The target is a bacterial SnoaL-like polyketide cyclase.

Target sequence: MRGGFPDIQWTLEELIVEGEKIAARYTMRGTHEGTFFEVQATGRRIAVQAMNFYVVVNGKIVGERGQPDLLGLMQQIGAVPAPS

Starting binder sequence: SDELKRRLNALLAAQNERWNSTDPDPQKDFRAVYAQGKKVVDELDALRDAELKKDPNSKKGKDIKAVRAMIVALFRDFKATYPGSPKDGYELQ

The two are predicted to dock like this:
């Protein structure tokens, strides 16, 4: 992510904690100023959602899996047509 | 608003600011993020202890423990990737 979007920023929008599991929703914001999946820098700004899941054991994160909205990102930089 | 979200966002804001500084001093910027992370952990420890003293099985107390682990992990990732990070020291526990 930072390779294509050097200024990438993360803001936590939602947080659900249940036992040893955490679900988090972030907004990722940045400017397309590096090559990303072979798309050269467009100078366009993005704001997309990302979902992360964490597992905590003995006070440590032992698992993490994240899914950013890549389709939305590619649409915002113009690499994929947006629906109208 | 969720008190735990606010504290997580305080660390994220400090990290975002230092990654995106227009006049960076990487070592000073790293220490600023460390100071924010330490502040958040100390505040969460105080909140957790108060909750568990009232009720050792408090869901809120348990949730604070989990978010504290997330704070430590977020800072560890920042330290591992940020160019101004020291080789040793400045750990969150």
């Amino acid at each position: 992510m930072r390779g294509g979007f050097p200024d990438i920023q993360w803001t936590l929008e939602e947080l659900i904690v249940e036992g040893e599991k955490i679900a988090a929703r972030y907004t990722m914001r940045g400017t397309h100023e590096g090559t990303f999946f072979e798309v050269q820098a467009t100078g366009r700004r993005i704001a997309v959602q990302a979902m992360n899941f964490y597992v905590v054991v003995n006070g440590k994160i032992v698992g993490e899996r994240g899914q950013p909205d890549l389709l939305g990102l590619m649409q915002q930089i113009g690499a994929v047509p947006a629906p109208s | 608003s969720d008190e735990l979200k606010r504290r997580l966002n305080a660390l994220l804001a400090a990290q975002n600011e230092r990654w995106n500084s227009t006049d960076p001093d990487p070592q000073k910027d790293f220490r600023a993020v460390y100071a924010q992370g330490k502040k958040v952990v100390d505040e969460l420890d105080a909140l957790r202890d108060a909750e568990l003293k009232k009720d050792p099985n408090s869901k809120k107390g348990k949730d604070i423990k989990a978010v504290r682990a997330m704070i430590v992990a977020l800072f560890r990732d920042f330290k591992a990737t940020y160019p101004g990070s020291p080789k040793d020291g400045y750990e969150l526990q």

All structures and binding effects here are model predictions, so experiments might show something different.

## Design 1

What happens with glutamate in place of Leu8, in the binder's first helix?

Result: The design scores far below the parent sequence, here the starting binder. Leu8 rests against the target's Leu12 and Leu15, whereas the variant cannot be placed reliably. Burying a charge against these leucines is probably costly.

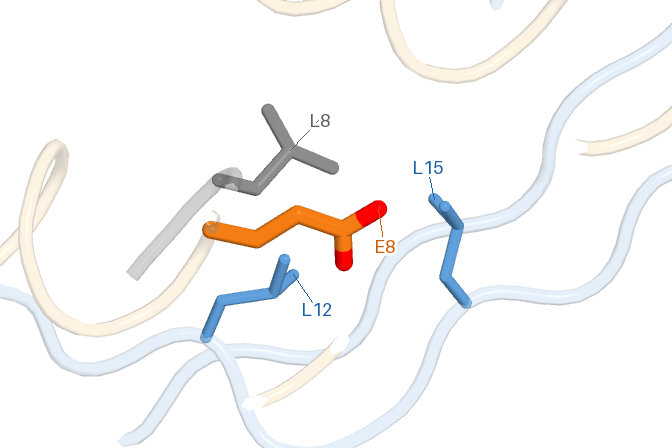
Glutamate (orange) in place of binder Leu8 (gray), with target Leu12 and Leu15 (blue). Here and below, any dashes link polar atoms that lie close in one sampled model; the text counts only contacts that most of the models share.

## Design 2

How does the binder fare with methionine in place of Lys5 in helix 1 and tyrosine in place of Ala69 in helix 3?

Result: Together they score far below the parent sequence. Lys5 touches target Leu12, Glu14 and Leu15 and hydrogen-bonds to the backbone of Glu13, while Ala69 sits against target Val56, Gly59 and Lys60. No dependable binding arrangement emerges for the variant, and either mutation could be responsible.

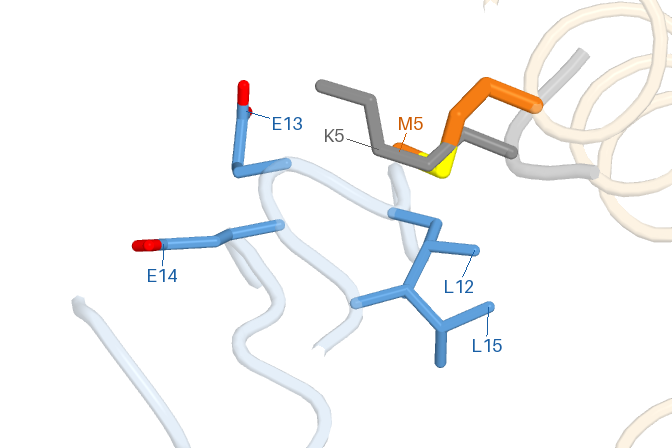
Methionine in place of binder Lys5, with target Leu12, Glu13, Glu14 and Leu15.

## Design 3

What does leucine in place of Asn9 do in the binder's first helix?

Result: This variant scores far below the parent sequence. Asn9 hydrogen-bonds to the backbone of target Leu12. A leucine side chain cannot make that bond, which may be why the binder's placement becomes uncertain.

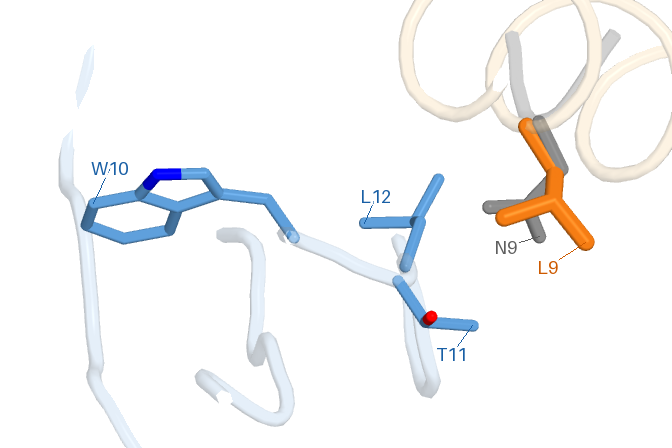
Leucine in place of binder Asn9, overlaid on the parent's pose, with target Trp10, Thr11 and Leu12.

## Design 4

What if the binder has methionine in place of Leu8 and, in helix 3, tyrosine in place of Val67?

Result: The pair scores below the parent sequence. Met8 still reaches target Leu12 but loses Leu15, which now meets Tyr67, where valine only grazed it. Binder Lys5 also loses target Glu14 and Leu15, and binder Leu12 loses target Tyr26. Helix 1 seems less well seated, though neither mutation can be singled out.

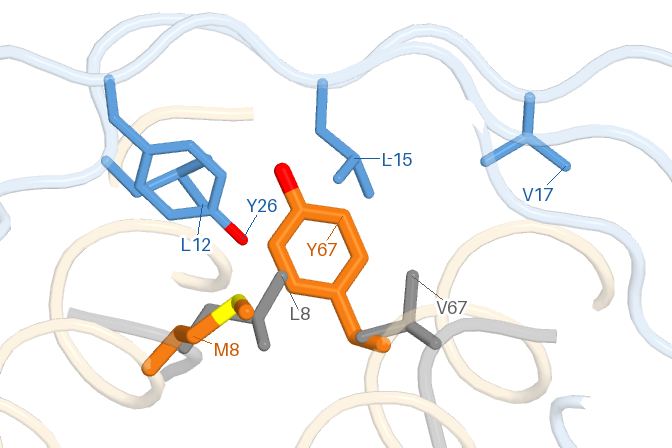
Methionine and tyrosine in place of binder Leu8 and Val67, with target Leu12, Leu15, Val17 and Tyr26.

## Design 5

What follows from isoleucine in place of Asp63, in the binder's third helix?

Result: It scores below the parent sequence. Either side chain touches target Val17, so the more hydrophobic one finds no new partner. Nearby, binder Lys59 loses its hydrogen bond to that valine's backbone, which may contribute.

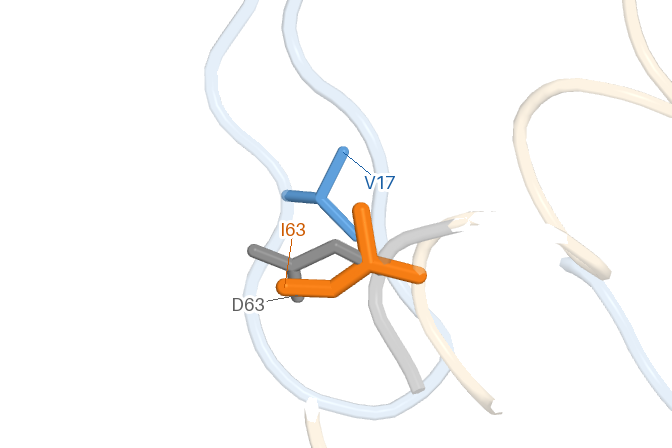
Isoleucine in place of binder Asp63, beside target Val17.

## Design 6

How about aspartate in place of Asn16 in the binder's first helix, with methionine in place of Asp63?

Result: The combination scores far below the parent sequence. Asn16 lies against target Gln9 and hydrogen-bonds to the backbone of Trp10, and Asp63 touches target Val17. The variant has no trustworthy pose. Aspartate lacks asparagine's hydrogen-bond donor, a plausible cause, but the methionine may matter too.

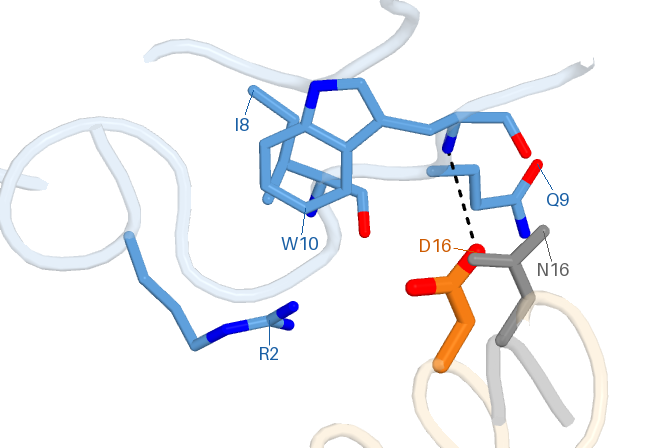
Aspartate in place of binder Asn16, with target Arg2, Ile8, Gln9 and Trp10.

## Design 7

What is the effect of valine in place of Ala73, in the binder's third helix?

Result: The design scores about level with the parent sequence, so alanine stays. Both residues meet target Ile61, which binder Ala69 now touches as well. There appears to be room for the extra bulk, but little reward.

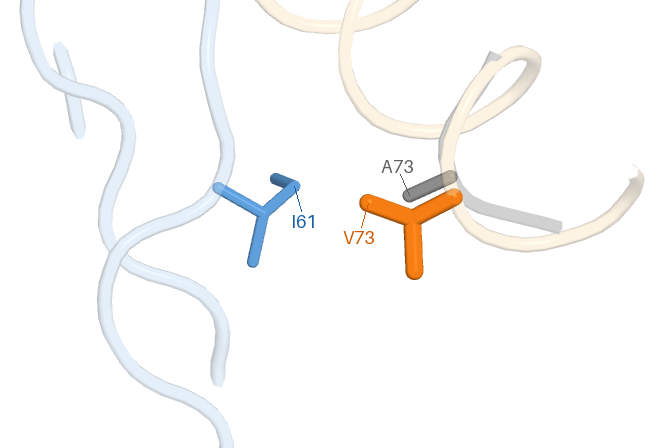
Valine in place of binder Ala73, beside target Ile61.

## Design 8

How does phenylalanine in place of the binder's Ala69 compare?

Result: Phenylalanine scores below the parent sequence. It keeps contact with target Val56 and Gly59 but loses Lys60. Glycine lets a partner come close to the backbone, and a large ring may hinder that approach.

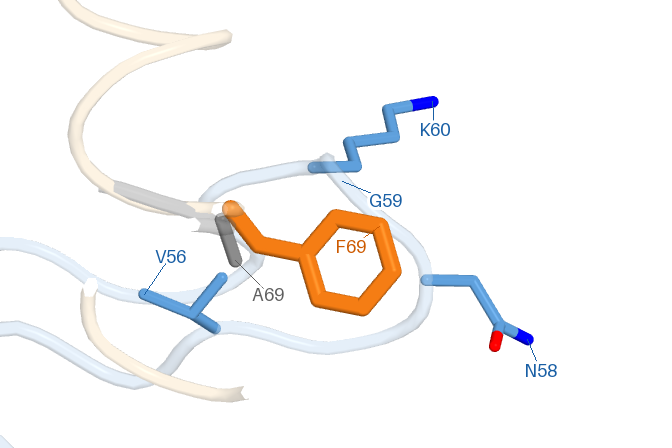
Phenylalanine in place of binder Ala69, with target Val56, Asn58, Gly59 and Lys60.

## Design 9

What happens with glutamine in place of the binder's Ala69?

Result: This also scores below the parent sequence. Again, target Val56 and Gly59 stay in contact and Lys60 drops away. Since a flexible polar side chain behaves like the aromatic one, size is the likelier problem.

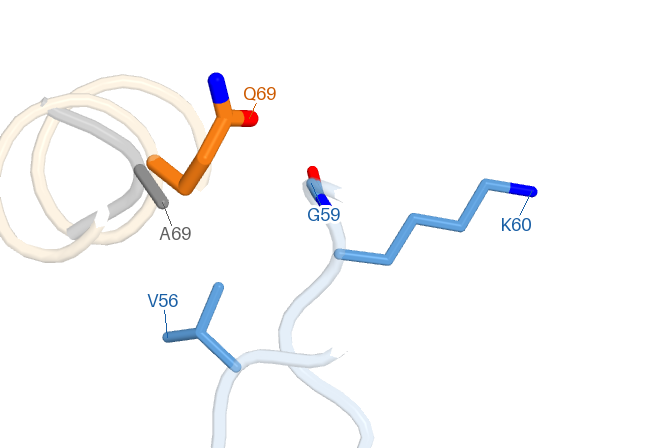
Glutamine in place of binder Ala69, with target Val56, Gly59 and Lys60.

## Design 10

What does leucine in place of Met70 do in the binder's third helix?

Result: The design scores above the parent sequence and becomes the new parent. Both side chains contact target Ile22 and Tyr54, but leucine trades Leu15 for Ile61. Its branched, less flexible shape may fit this hydrophobic patch on the target's strands more snugly.

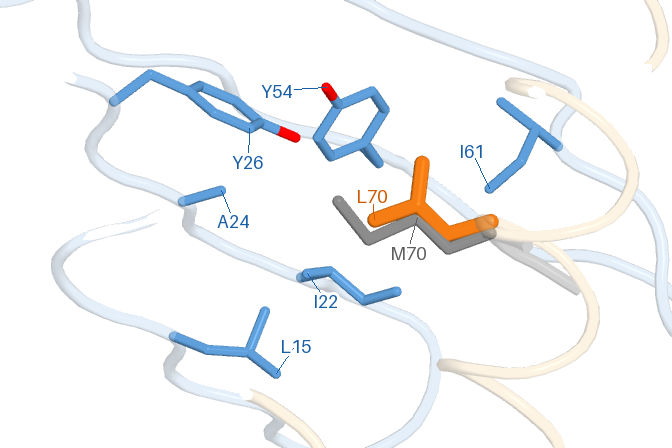
Leucine in place of binder Met70, with target Leu15, Ile22, Tyr54 and Ile61.

## Design 11

What if the binder has alanine in place of Arg18 in helix 1 and serine in place of Ala66 in helix 3?

Result: The pair scores above the parent sequence, and both mutations are carried forward. Ser66 keeps alanine's contact with target Ile22 and adds a hydrogen bond to the backbone of Gly19, in a loop. Position 18 has no lasting contact before or after.

Elsewhere, binder Leu12 gains target Trp10, binder Trp19 shifts from target Arg2 to Asp7 and Gln9, and binder Asn20 releases Asp7. The new hydrogen bond is an appealing explanation, but alanine also favors helices, and the two effects cannot be separated.

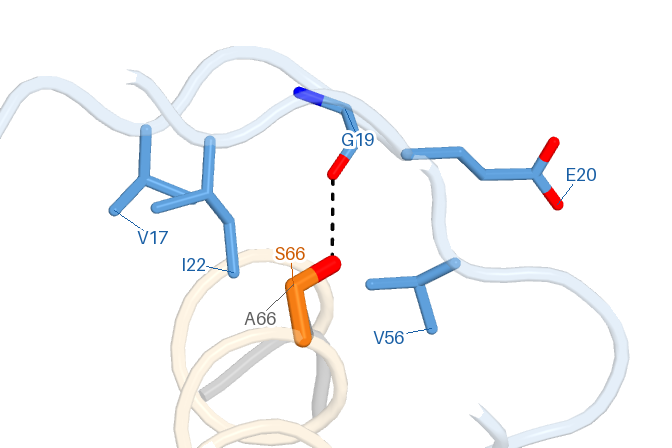
Serine in place of binder Ala66, with target Val17, Gly19, Glu20 and Ile22.

## Design 12

How does the binder fare with threonine in place of Leu70?

Result: Threonine scores far below the parent sequence. Where leucine nestles against target Ile22, Tyr54 and Ile61, threonine merely brushes Ile22, Val56 and Ile61. It is probably too short and polar to fill the patch.

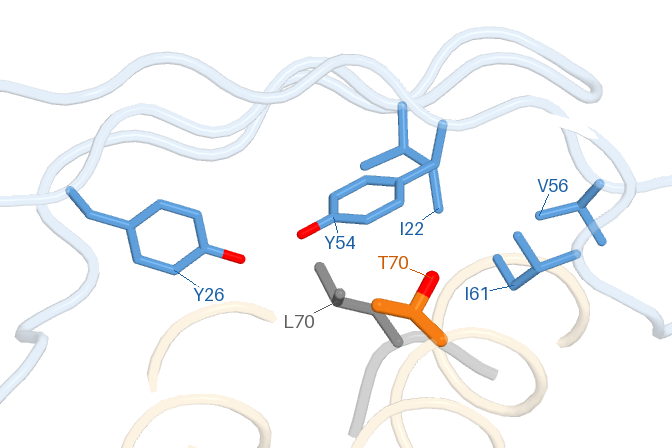
Threonine in place of binder Leu70, with target Ile22, Tyr54, Val56 and Ile61.

## Design 13

What follows from lysine in place of Leu70 and phenylalanine in place of Leu74, a turn apart on the binder's third helix?

Result: This design scores far below the parent sequence. The binder adopts a different pose, with Lys70 touching target Val17 and hydrogen-bonding to the backbone of Gly19. Position 74, which only skimmed target Tyr26, now lies against Gly59, Lys60 and Ile61. The charge may be avoiding the hydrophobic patch, although the new ring could also drive the shift.

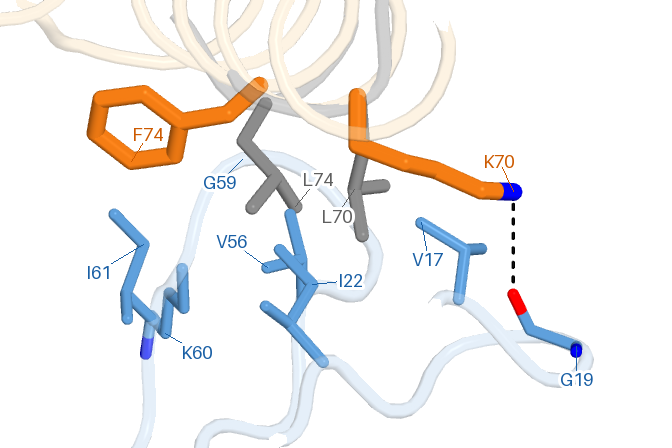
Lysine and phenylalanine in place of binder Leu70 and Leu74, with the parent overlaid on the variant's pose, near target Val17, Gly19, Gly59, Lys60 and Ile61.

## Design 14

What is the effect of phenylalanine in place of the binder's Leu8?

Result: The variant scores below the parent sequence. The ring keeps target Leu12 and Leu15 and adds Tyr26, but binder Lys5 no longer leans on target Glu13 and Leu15, and binder Leu12 moves off target Trp10. The added bulk seems to displace its neighbors.

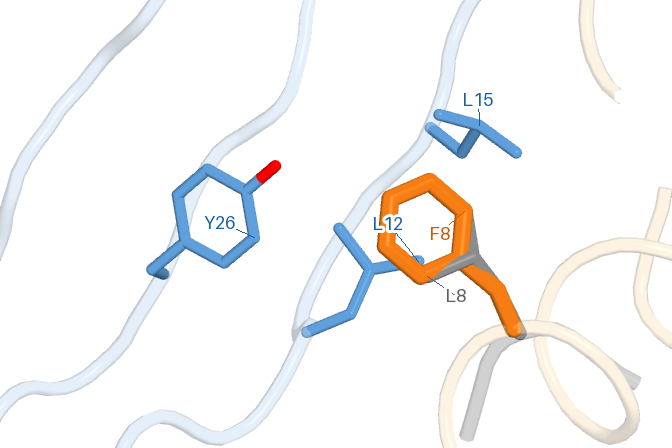
Phenylalanine in place of binder Leu8, with target Leu12, Leu15 and Tyr26.

## Design 15

How about methionine in place of Leu12, in the binder's first helix?

Result: It scores below the parent sequence. Methionine retains target Trp10 and Tyr26 and picks up Thr11. However, binder Trp19 exchanges target Gln9 for Arg2, and binder Asp77 loses its salt bridge to that arginine. These changes may outweigh the local gain.

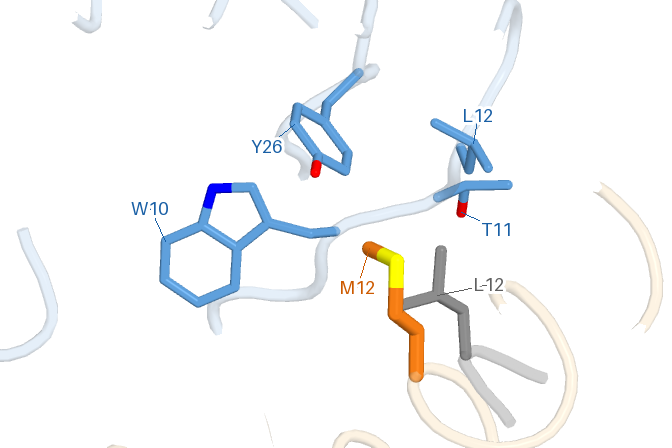
Methionine in place of binder Leu12, with target Trp10, Thr11, Leu12 and Tyr26.

## Design 16

What happens with arginine in place of Trp19, in the binder's first helix?

Result: Arginine scores below the parent sequence. Tryptophan lies against target Asp7 and Gln9, whereas its replacement sits close to target Arg2. Repulsion between the positive charges and loss of the broad ring are both plausible costs.

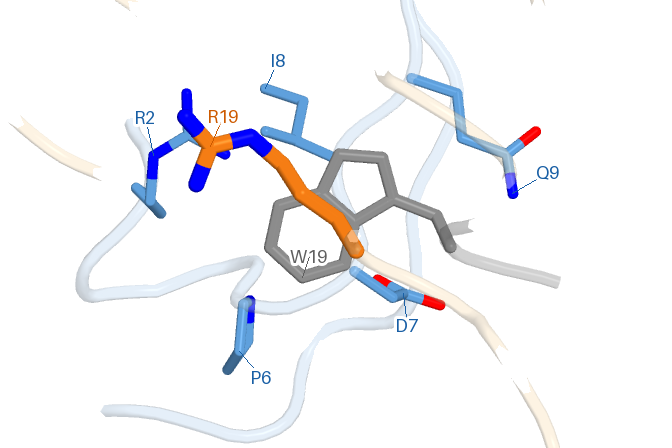
Arginine in place of binder Trp19, with target Arg2, Asp7 and Gln9.

## Design 17

What if the binder has arginine in place of Leu70 and valine in place of Leu74?

Result: Together they score below the parent sequence. Arg70 touches target Tyr54 and Ile61 and hydrogen-bonds to the tyrosine, but gives up Ile22. Val74 makes no consistent contact. The polar bond may not make up for leucine's hydrophobic fit, though valine's share is unknown.

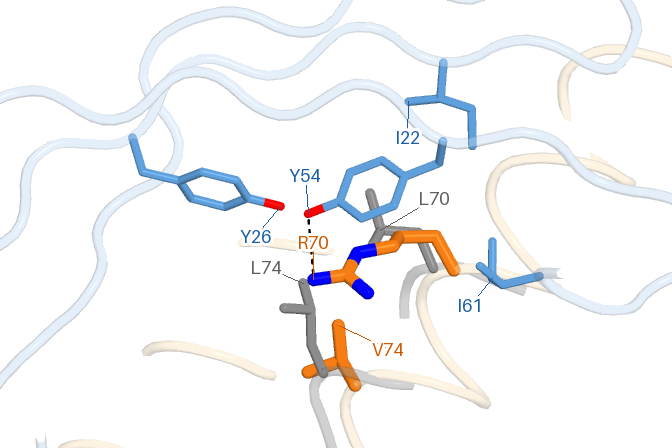
Arginine and valine in place of binder Leu70 and Leu74, with target Ile22, Tyr26, Tyr54 and Ile61.

## What the predictions favor

Design 11 is the best overall and scores far above the starting binder, with a confidently predicted interface. It carries alanine in place of Arg18, serine in place of Ala66 and leucine in place of Met70.

Final binder sequence: SDELKRRLNALLAAQNEAWNSTDPDPQKDFRAVYAQGKKVVDELDALRDAELKKDPNSKKGKDIKSVRALIVALFRDFKATYPGSPKDGYELQ

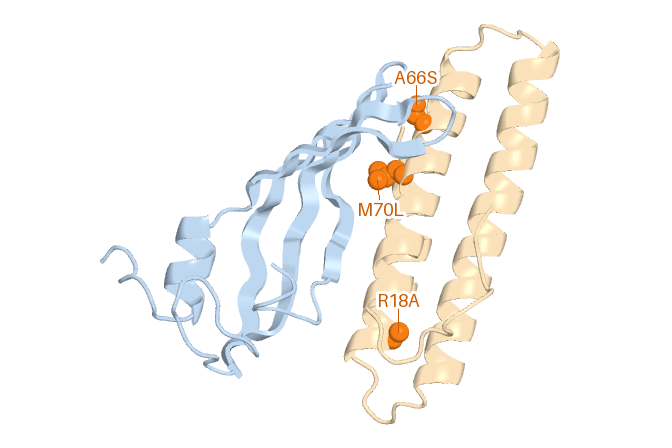
The final complex, with the target in pale blue, the binder in pale orange and side chains that differ from the start as orange spheres.

Binder helices 1 and 3 carry the modelled interface. On helix 1, the predictions favor leucine at position 8, against target Leu12 and Leu15, and at position 12, against target Trp10 and Tyr26. Around these, binder Lys5, Asn9 and Asn16 supply hydrogen bonds to the backbone of a target strand, though only Asn9 is tested alone. Binder Trp19 offers a broad, uncharged surface to target Asp7 and Gln9.

On helix 3, they favor leucine at position 70, against target Ile22, Tyr54 and Ile61, with small residues nearby: alanine at 69, alanine or valine at 73, and serine at 66, whose benefit is seen only together with Ala18. Aspartate is preferred to isoleucine at 63. At the edges, binder Lys59 and Asp77 pair with target Glu18 and Arg2, respectively.

The predictions argue against charged or short polar side chains on the hydrophobic patches, bulk at binder position 69, and a positive charge beside target Arg2. An extra contact is no guarantee of better predicted binding when neighboring contacts are lost.